Scientist: A tyrosine stands out among the leucines on the helical surface of our target, the exodeoxyribonuclease 7 small subunit from Ferrovum. The binder is a 91-residue minibinder.

The target sequence is: MNALFFEITAMTEPAAPESYESALKELEGQLSRLENDPLTLEEALTTYQRGTFLLNYCQSRLAEAEQRIQVLEGEKLQDYRIS

The starting binder sequence is: SAEEEAEALKRRFLERRREIQEELERAFPDPESPEYQFVAAYLLLGDALSGLIENRPLSAEDKIRVYKILEELLKNTKEVLELFKELKRRR

Predicted starting complex, target first:
């Protein structure tokens, strides 16, 4: 697989952000593009689609973080439920 | 007409967007909180796309298409806000 084909294949799939904070920072960039760049309608919809992908990613990471918070607080919640 | 439908959808988007912003500020008054920032990101994405299409010579059909997409965005935003409110209430 040559480098050009490999790079194109990698760029055709949505790249997941590294973190919740990175996703929000990238989303701010997408918003700036929509507000400030001279995008065609289709470019705007593609930028919007990236934004919704980032938000869906953040929602799944927030659900994971909520689960981890419940585990950390579960020792306190278990005491609460038992008592 | 199609133009009347597009304008009605725009007004509905703006009204619903305002309602969600007010609910967000009431439920999560700290703008630094992750919950506020996440819901605000949905709202800002909608604002950006809405502003973009209003600055273009788009057909009424294209505007209707985009405002229906934005309507779905606000439904998702409200669902996320309600999830965060429920999680906060449980704690």
């Amino acid at each position: 697989m040559n480098a050009l084909f490999f790079e194109i294949t990698a760029m055709t799939e949505p790249a997941a952000p590294e973190s919740y904070e990175s996703a929000l920072k990238e989303l701010e960039g997408q918003l700036s593009r929509l507000e400030n760049d001279p995008l065609t309608l289709e470019e705007a919809l593609t930028t919007y689609q990236r934004g919704t992908f980032l938000l869906n990613y953040c929602q799944s990471r927030l659900a994971e973080a909520e689960q981890r918070i419940q585990v950390l607080e579960g020792e306190k919640l278990q005491d609460y439920r038992i008592s | 007409s199609a133009e009347e439908e597009a304008e009605a959808l725009k007004r509905r988007f703006l009204e619903r967007r305002r309602e969600i912003q007010e609910e967000l500020e009431r439920a999560f008054p700290d703008p630094e909180s992750p919950e506020y920032q996440f819901v605000a990101a949905y709202l800002l994405l909608g604002d950006a796309l809405s502003g973009l299409i209003e600055n273009r010579p788009l057909s009424a059909e294209d505007k209707i298409r985009v405002y229906k997409i934005l309507e779905e965005l606000l439904k998702n935003t409200k669902e996320v806000l309600e999830l965060f409110k429920e999680l906060k209430r449980r704690r």

How do they fit together?

Colleague: The structures and changes in binding here are all computed predictions, not laboratory observations. The binder's second and third helices, and the loop between them, lie along a largely hydrophobic strip of the target that runs from Leu41 past that tyrosine, Tyr48, to Leu62.

Scientist: Binder Tyr42, in the second helix, rests against target Leu55. What does Tyr42 to Leu do?

Colleague: Computed binding goes down, so the starting design remains the current lead. No reliable bound arrangement emerges, which leaves the new contacts unknown. Leucine keeps the hydrophobic character, so the ring's reach or its hydroxyl may be what is missed.

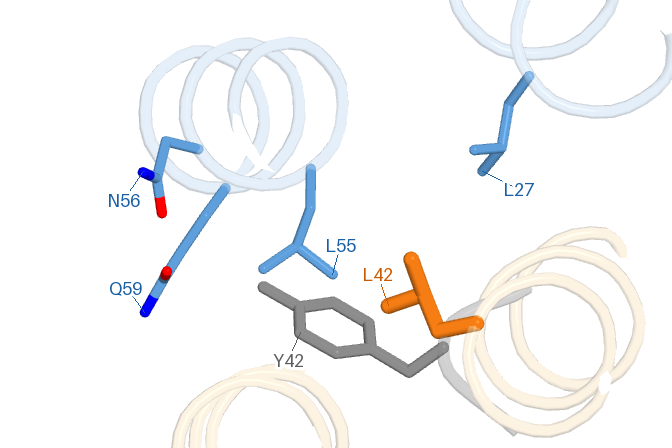
Binder Tyr42 to Leu, with the old side chain in gray, the new one in orange, and target Leu27, Leu55, Asn56 and Gln59 in blue. Each close-up shows one of several predicted models, with close polar atoms joined by dashes; some don't hold up in repeat predictions, and the text doesn't count them.

Scientist: What about Leu45 to Tyr together with Arg56 to Glu? The binder's Leu45 sits among target Leu31, Tyr48, Gly51 and Thr52, and its loop residue Arg56 hydrogen-bonds to the backbone of target Leu39.

Colleague: That design ranks lower and cannot be placed with confidence. Tyrosine may crowd the hollow beside the target's glycine, and glutamate cannot donate a hydrogen bond as arginine does, but their effects cannot be separated.

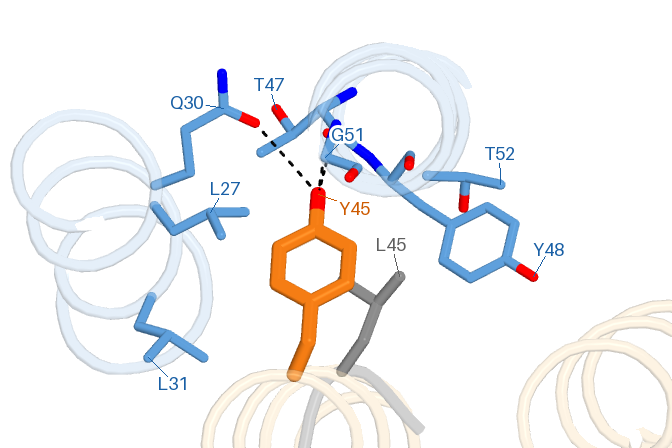
Binder Leu45 to Tyr, near target Leu31, Tyr48, Gly51 and Thr52.

Scientist: And binder Leu45 to Glu alone, in that same hollow?

Colleague: The modelled interaction gets weaker, with no dependable structure to inspect. A likely cost is burying a negative charge in mostly nonpolar surroundings.

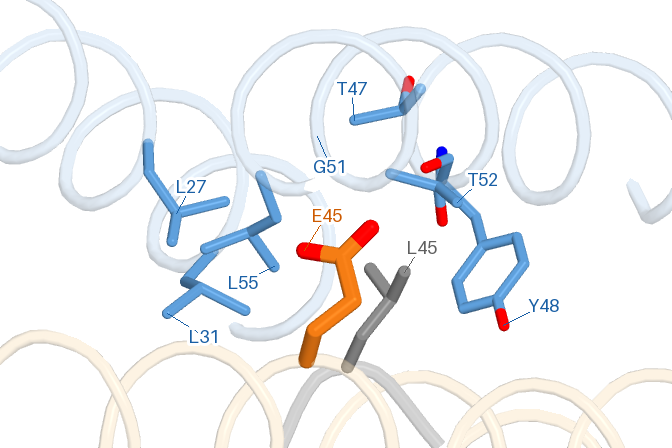
Binder Leu45 to Glu, with target Leu31, Tyr48, Gly51, Thr52 and Leu55.

Scientist: Next door, binder Leu44 touches target Leu31. How does Leu44 to His fare?

Colleague: It ranks about level with the current lead and is not kept. Histidine still touches Leu31 and adds a hydrogen bond to target Glu35, while the binder shifts position. The bond may only repay the cost of taking polar groups out of water.

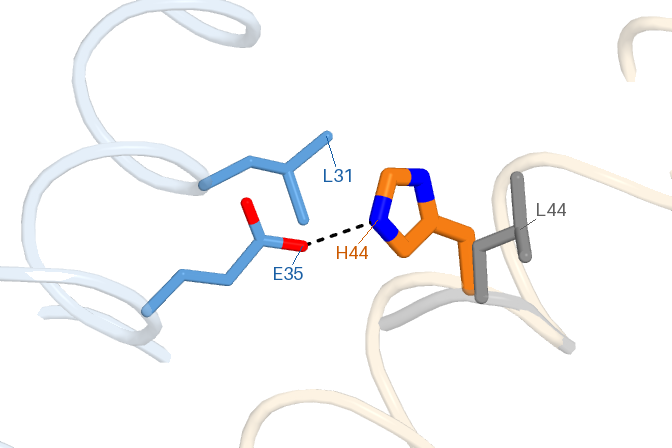
Binder Leu44 to His beside target Leu31 and Glu35, with the old binder overlaid on the new pose.

Scientist: Binder Leu49, also in the second helix, lies against the target's Leu45 and Tyr48. What happens with Leu49 to Val?

Colleague: Computed binding goes down, and the binder's placement becomes uncertain. Valine is shorter and less comfortable in a helix, so it probably fills this space less well.

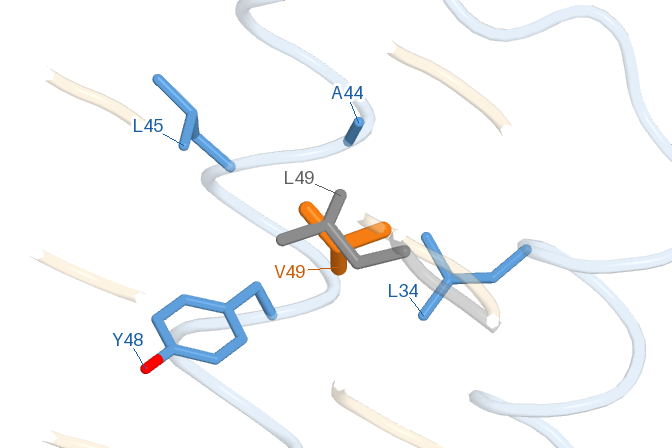
Binder Leu49 to Val, with target Leu34, Ala44, Leu45 and Tyr48.

Scientist: In the binder's third helix, Asp62 contacts target Leu41. What about Asp62 to Phe?

Colleague: It ranks lower, without a trustworthy model of the complex. A hydrophobic neighbour does not guarantee room for a ring. The aspartate might also help orient binder Arg65, which forms a salt bridge with target Glu42.

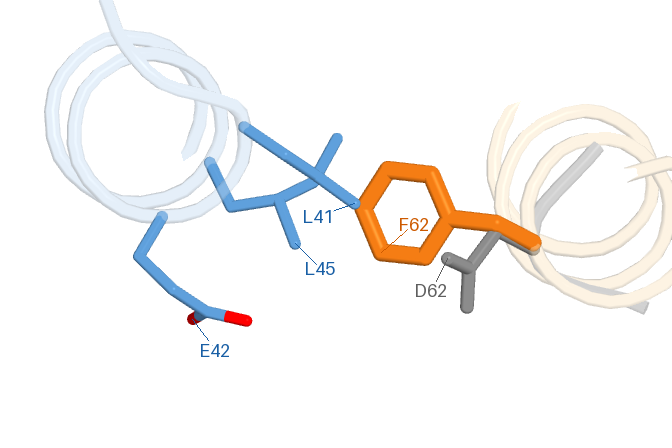
Binder Asp62 to Phe, overlaid on the earlier design's pose, with target Leu41, Glu42 and Leu45.

Scientist: Suppose the binder takes both Leu44 to Phe and Arg56 to Thr, changing the residues that meet target Leu31 and the backbone of target Leu39.

Colleague: The modelled interaction gets weaker, and no clear binding geometry appears. Threonine may be too short to reach that backbone, or phenylalanine too bulky for its spot; either could be responsible. The starting design is still the current lead.

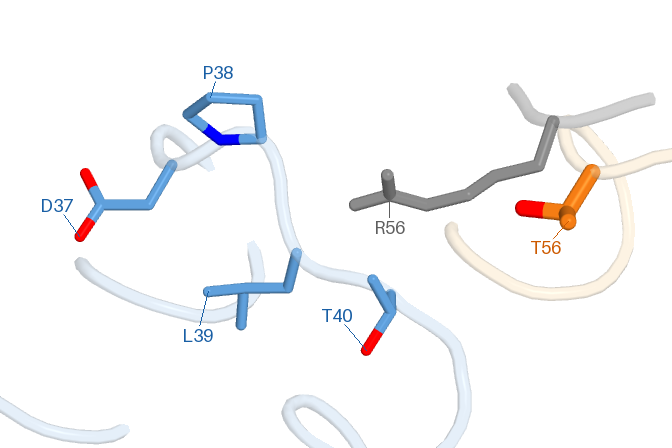
Binder Arg56 to Thr, with target Asp37, Pro38, Leu39 and Thr40.

Scientist: Leu58, in the binder's loop, leans on target Leu41. What does Leu58 to Phe give?

Colleague: Computed binding goes up sharply, and this design becomes the current lead. Phe58 still meets Leu41, and binder Arg56 now lies against target Pro38. The broader ring plausibly covers the leucine more fully and settles the binder's loop against the target's.

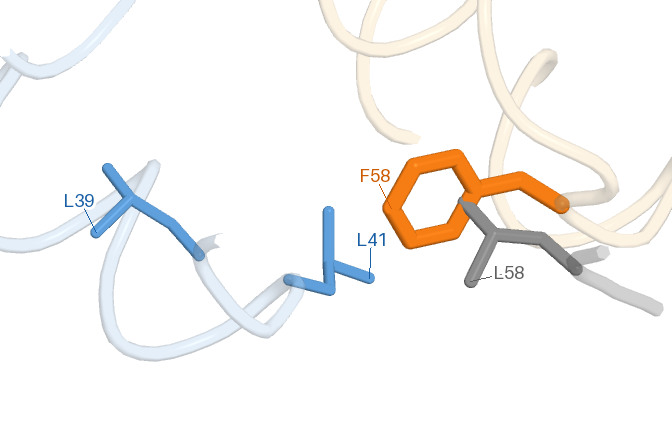
Binder Leu58 to Phe, beside target Leu39 and Leu41.

Scientist: With Phe58 carried forward, what about binder Leu45 to Asp, where the leucine sits among target Leu31, Tyr48, Gly51 and Thr52?

Colleague: That ranks far lower, and its contacts cannot be read reliably. As with glutamate, a buried charge is the likely problem, and aspartate also tends to destabilize helices.

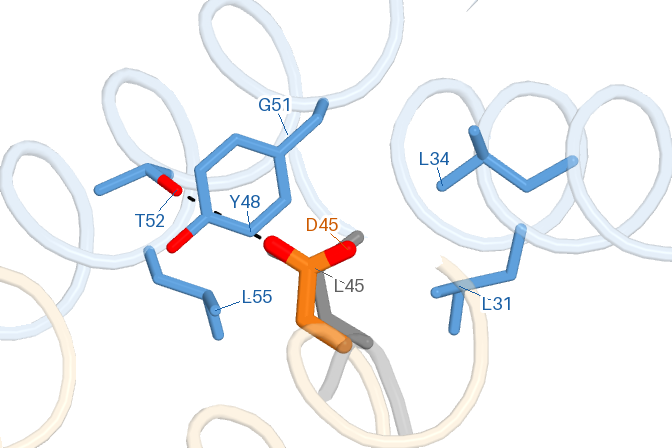
Binder Leu45 to Asp, with target Leu31, Leu34, Tyr48, Gly51, Thr52 and Leu55.

Scientist: Val80, in the binder's third helix, touches target Gln59. How does Val80 to Tyr compare?

Colleague: The modelled interaction gets weaker, so valine stays. Tyrosine hydrogen-bonds to target Asn56 but gives up the contact with Gln59. That polar bond seems a poor trade for close packing.

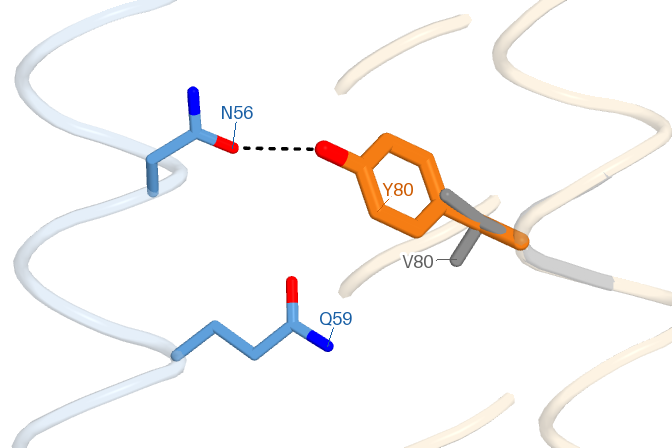
Binder Val80 to Tyr near target Asn56 and Gln59, with the old binder overlaid on the new pose.

Scientist: And binder Val80 to Leu, at the same contact with target Gln59?

Colleague: Computed binding is essentially unchanged, and the current lead stands. Leucine preserves the contact, and binder Tyr42 gains a hydrogen bond to the backbone of target Asn56. Either aliphatic side chain appears adequate here.

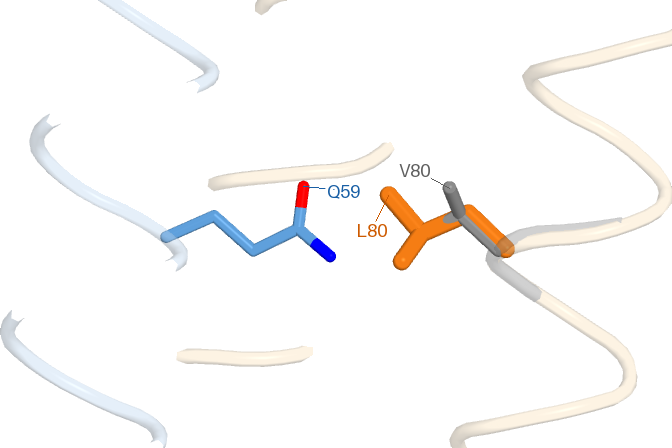
Binder Val80 to Leu beside target Gln59, with the old binder overlaid on the new pose.

Scientist: Binder Leu73, in that same helix, rests on target Tyr48. What follows from Leu73 to His?

Colleague: The design ranks higher and becomes the current lead. Histidine stays against Tyr48 and also hydrogen-bonds to it, which probably suits a tyrosine's combination of ring and hydroxyl. Elsewhere, binder Phe38 reaches target Tyr20, binder Leu45 reaches target Leu55, and binder Tyr42 bonds to the backbone of target Asn56, so the benefit may be spread across the interface.

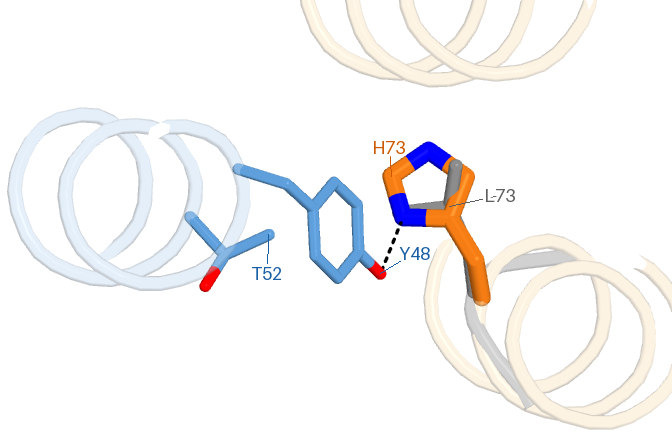
Binder Leu73 to His near target Tyr48 and Thr52, with the old binder overlaid on the new pose.

Scientist: Keeping Phe58 and His73, what about binder Leu49 to Trp, where the leucine meets target Leu45 and Tyr48?

Colleague: Computed binding goes down steeply, with no convincing bound structure. Tryptophan is probably too large. Together with the valine result, that suggests a space closely fitted to leucine.

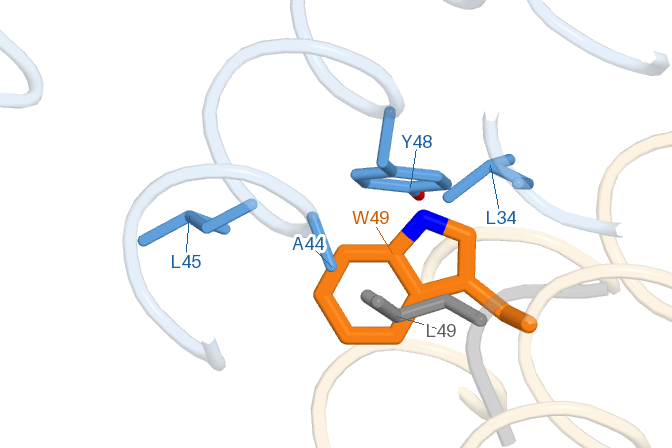
Binder Leu49 to Trp, with target Leu34, Ala44, Leu45 and Tyr48.

Scientist: Take Phe38 to Leu plus Leu52 to Phe, toward opposite ends of the binder's second helix. Phe38 contacts target Tyr20, Cys58, Gln59 and Leu62, while Leu52 contacts target Leu34, Leu39 and Ala44.

Colleague: The modelled interaction gets much stronger, and both replacements join the current lead. Leu38 retains only target Cys58 and Gln59. Phe52 keeps target Leu39 and Ala44 and exchanges Leu34 for Leu41, while binder Phe84 gains target Ala63 and Glu66. More aromatic cover around Leu41 may help, as may a smaller residue letting the other end settle, but neither replacement can be credited alone.

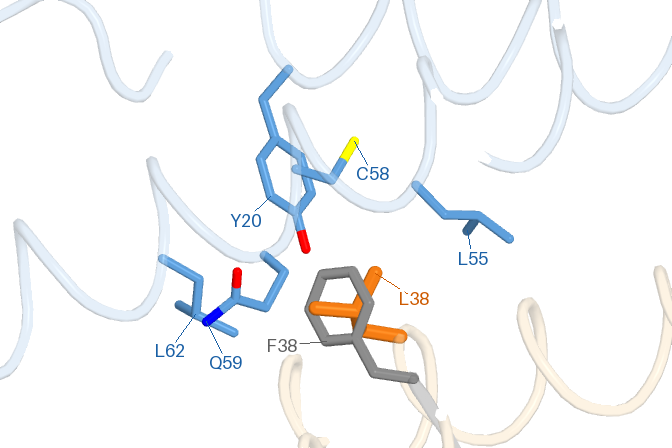
Binder Phe38 to Leu, with target Tyr20, Leu55, Cys58, Gln59 and Leu62.

Scientist: Arg90, at the end of the binder's third helix, only grazes target Gln70. What does Arg90 to Lys do?

Colleague: It ranks about the same, so arginine stays. Lysine makes no persistent target contact, and binder Leu87 loses touch with target Gln67. This edge of the interface seems to contribute little.

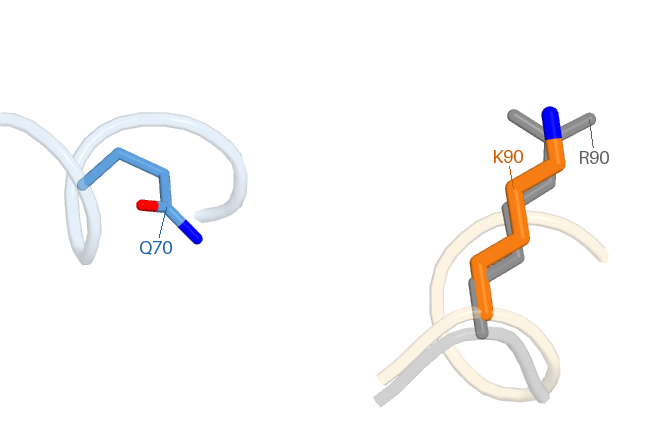
Binder Arg90 to Lys, near target Gln70.

Scientist: And binder Leu38 to Ile, where the leucine sits against target Cys58 and Gln59?

Colleague: Computed binding holds roughly steady, and leucine is retained. Isoleucine adds target Tyr20 and Leu62, while binder Glu35 meets target Leu62 and binder Ala41 meets target Leu55. However, binder Phe84 loses target Ala63 and Glu66, and binder Leu87 loses target Gln67. The gains and losses may cancel.

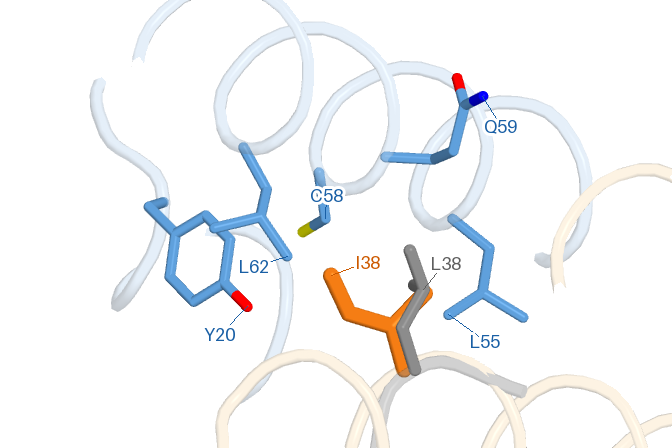
Binder Leu38 to Ile, with target Tyr20, Leu55, Cys58, Gln59 and Leu62.

Scientist: Which design comes out best overall?

Colleague: The one carrying Leu58 to Phe, Leu73 to His, Phe38 to Leu and Leu52 to Phe. It ranks far higher than the start, and its interface is predicted with confidence.

Its sequence is: SAEEEAEALKRRFLERRREIQEELERAFPDPESPEYQLVAAYLLLGDALSGFIENRPFSAEDKIRVYKILEEHLKNTKEVLELFKELKRRR

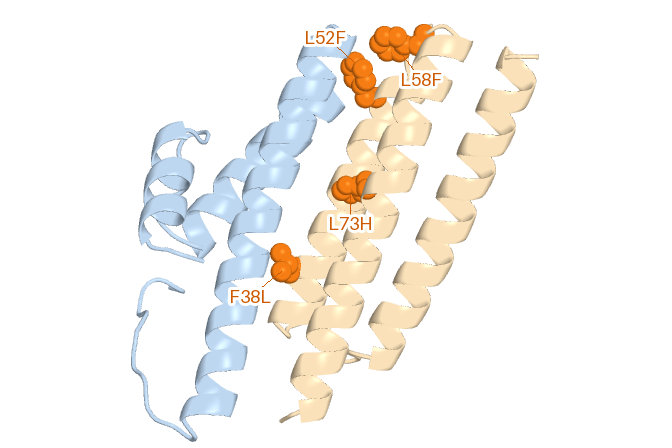
The whole final complex, with the target in pale blue, the binder in pale orange, and side chains that differ from the start as orange spheres.

Scientist: So what does this target want from a binder?

Colleague: The predictions favor closely fitted hydrophobic side chains in the middle. That means leucines at binder positions 45 and 49, flanking target Tyr48, with His73 offering that tyrosine both packing and a hydrogen bond. Around target Leu41 they favor phenylalanine at binder position 58, and possibly at 52, which is seen only alongside Leu38. Nearby, the best design keeps binder Arg56, now bonded to the backbone of target Asp37, and binder Arg65, paired with target Glu42.

Along the target's stretch from Leu55 to Glu66, they favor a binder with tyrosine at 42, leucine or isoleucine at 38, and valine or leucine at 80, with Phe84 adding further packing. They argue against giving the binder an acidic residue at 45, a smaller or much larger one at 49, phenylalanine at 62, or a tyrosine at 80 that gains a hydrogen bond at the expense of packing.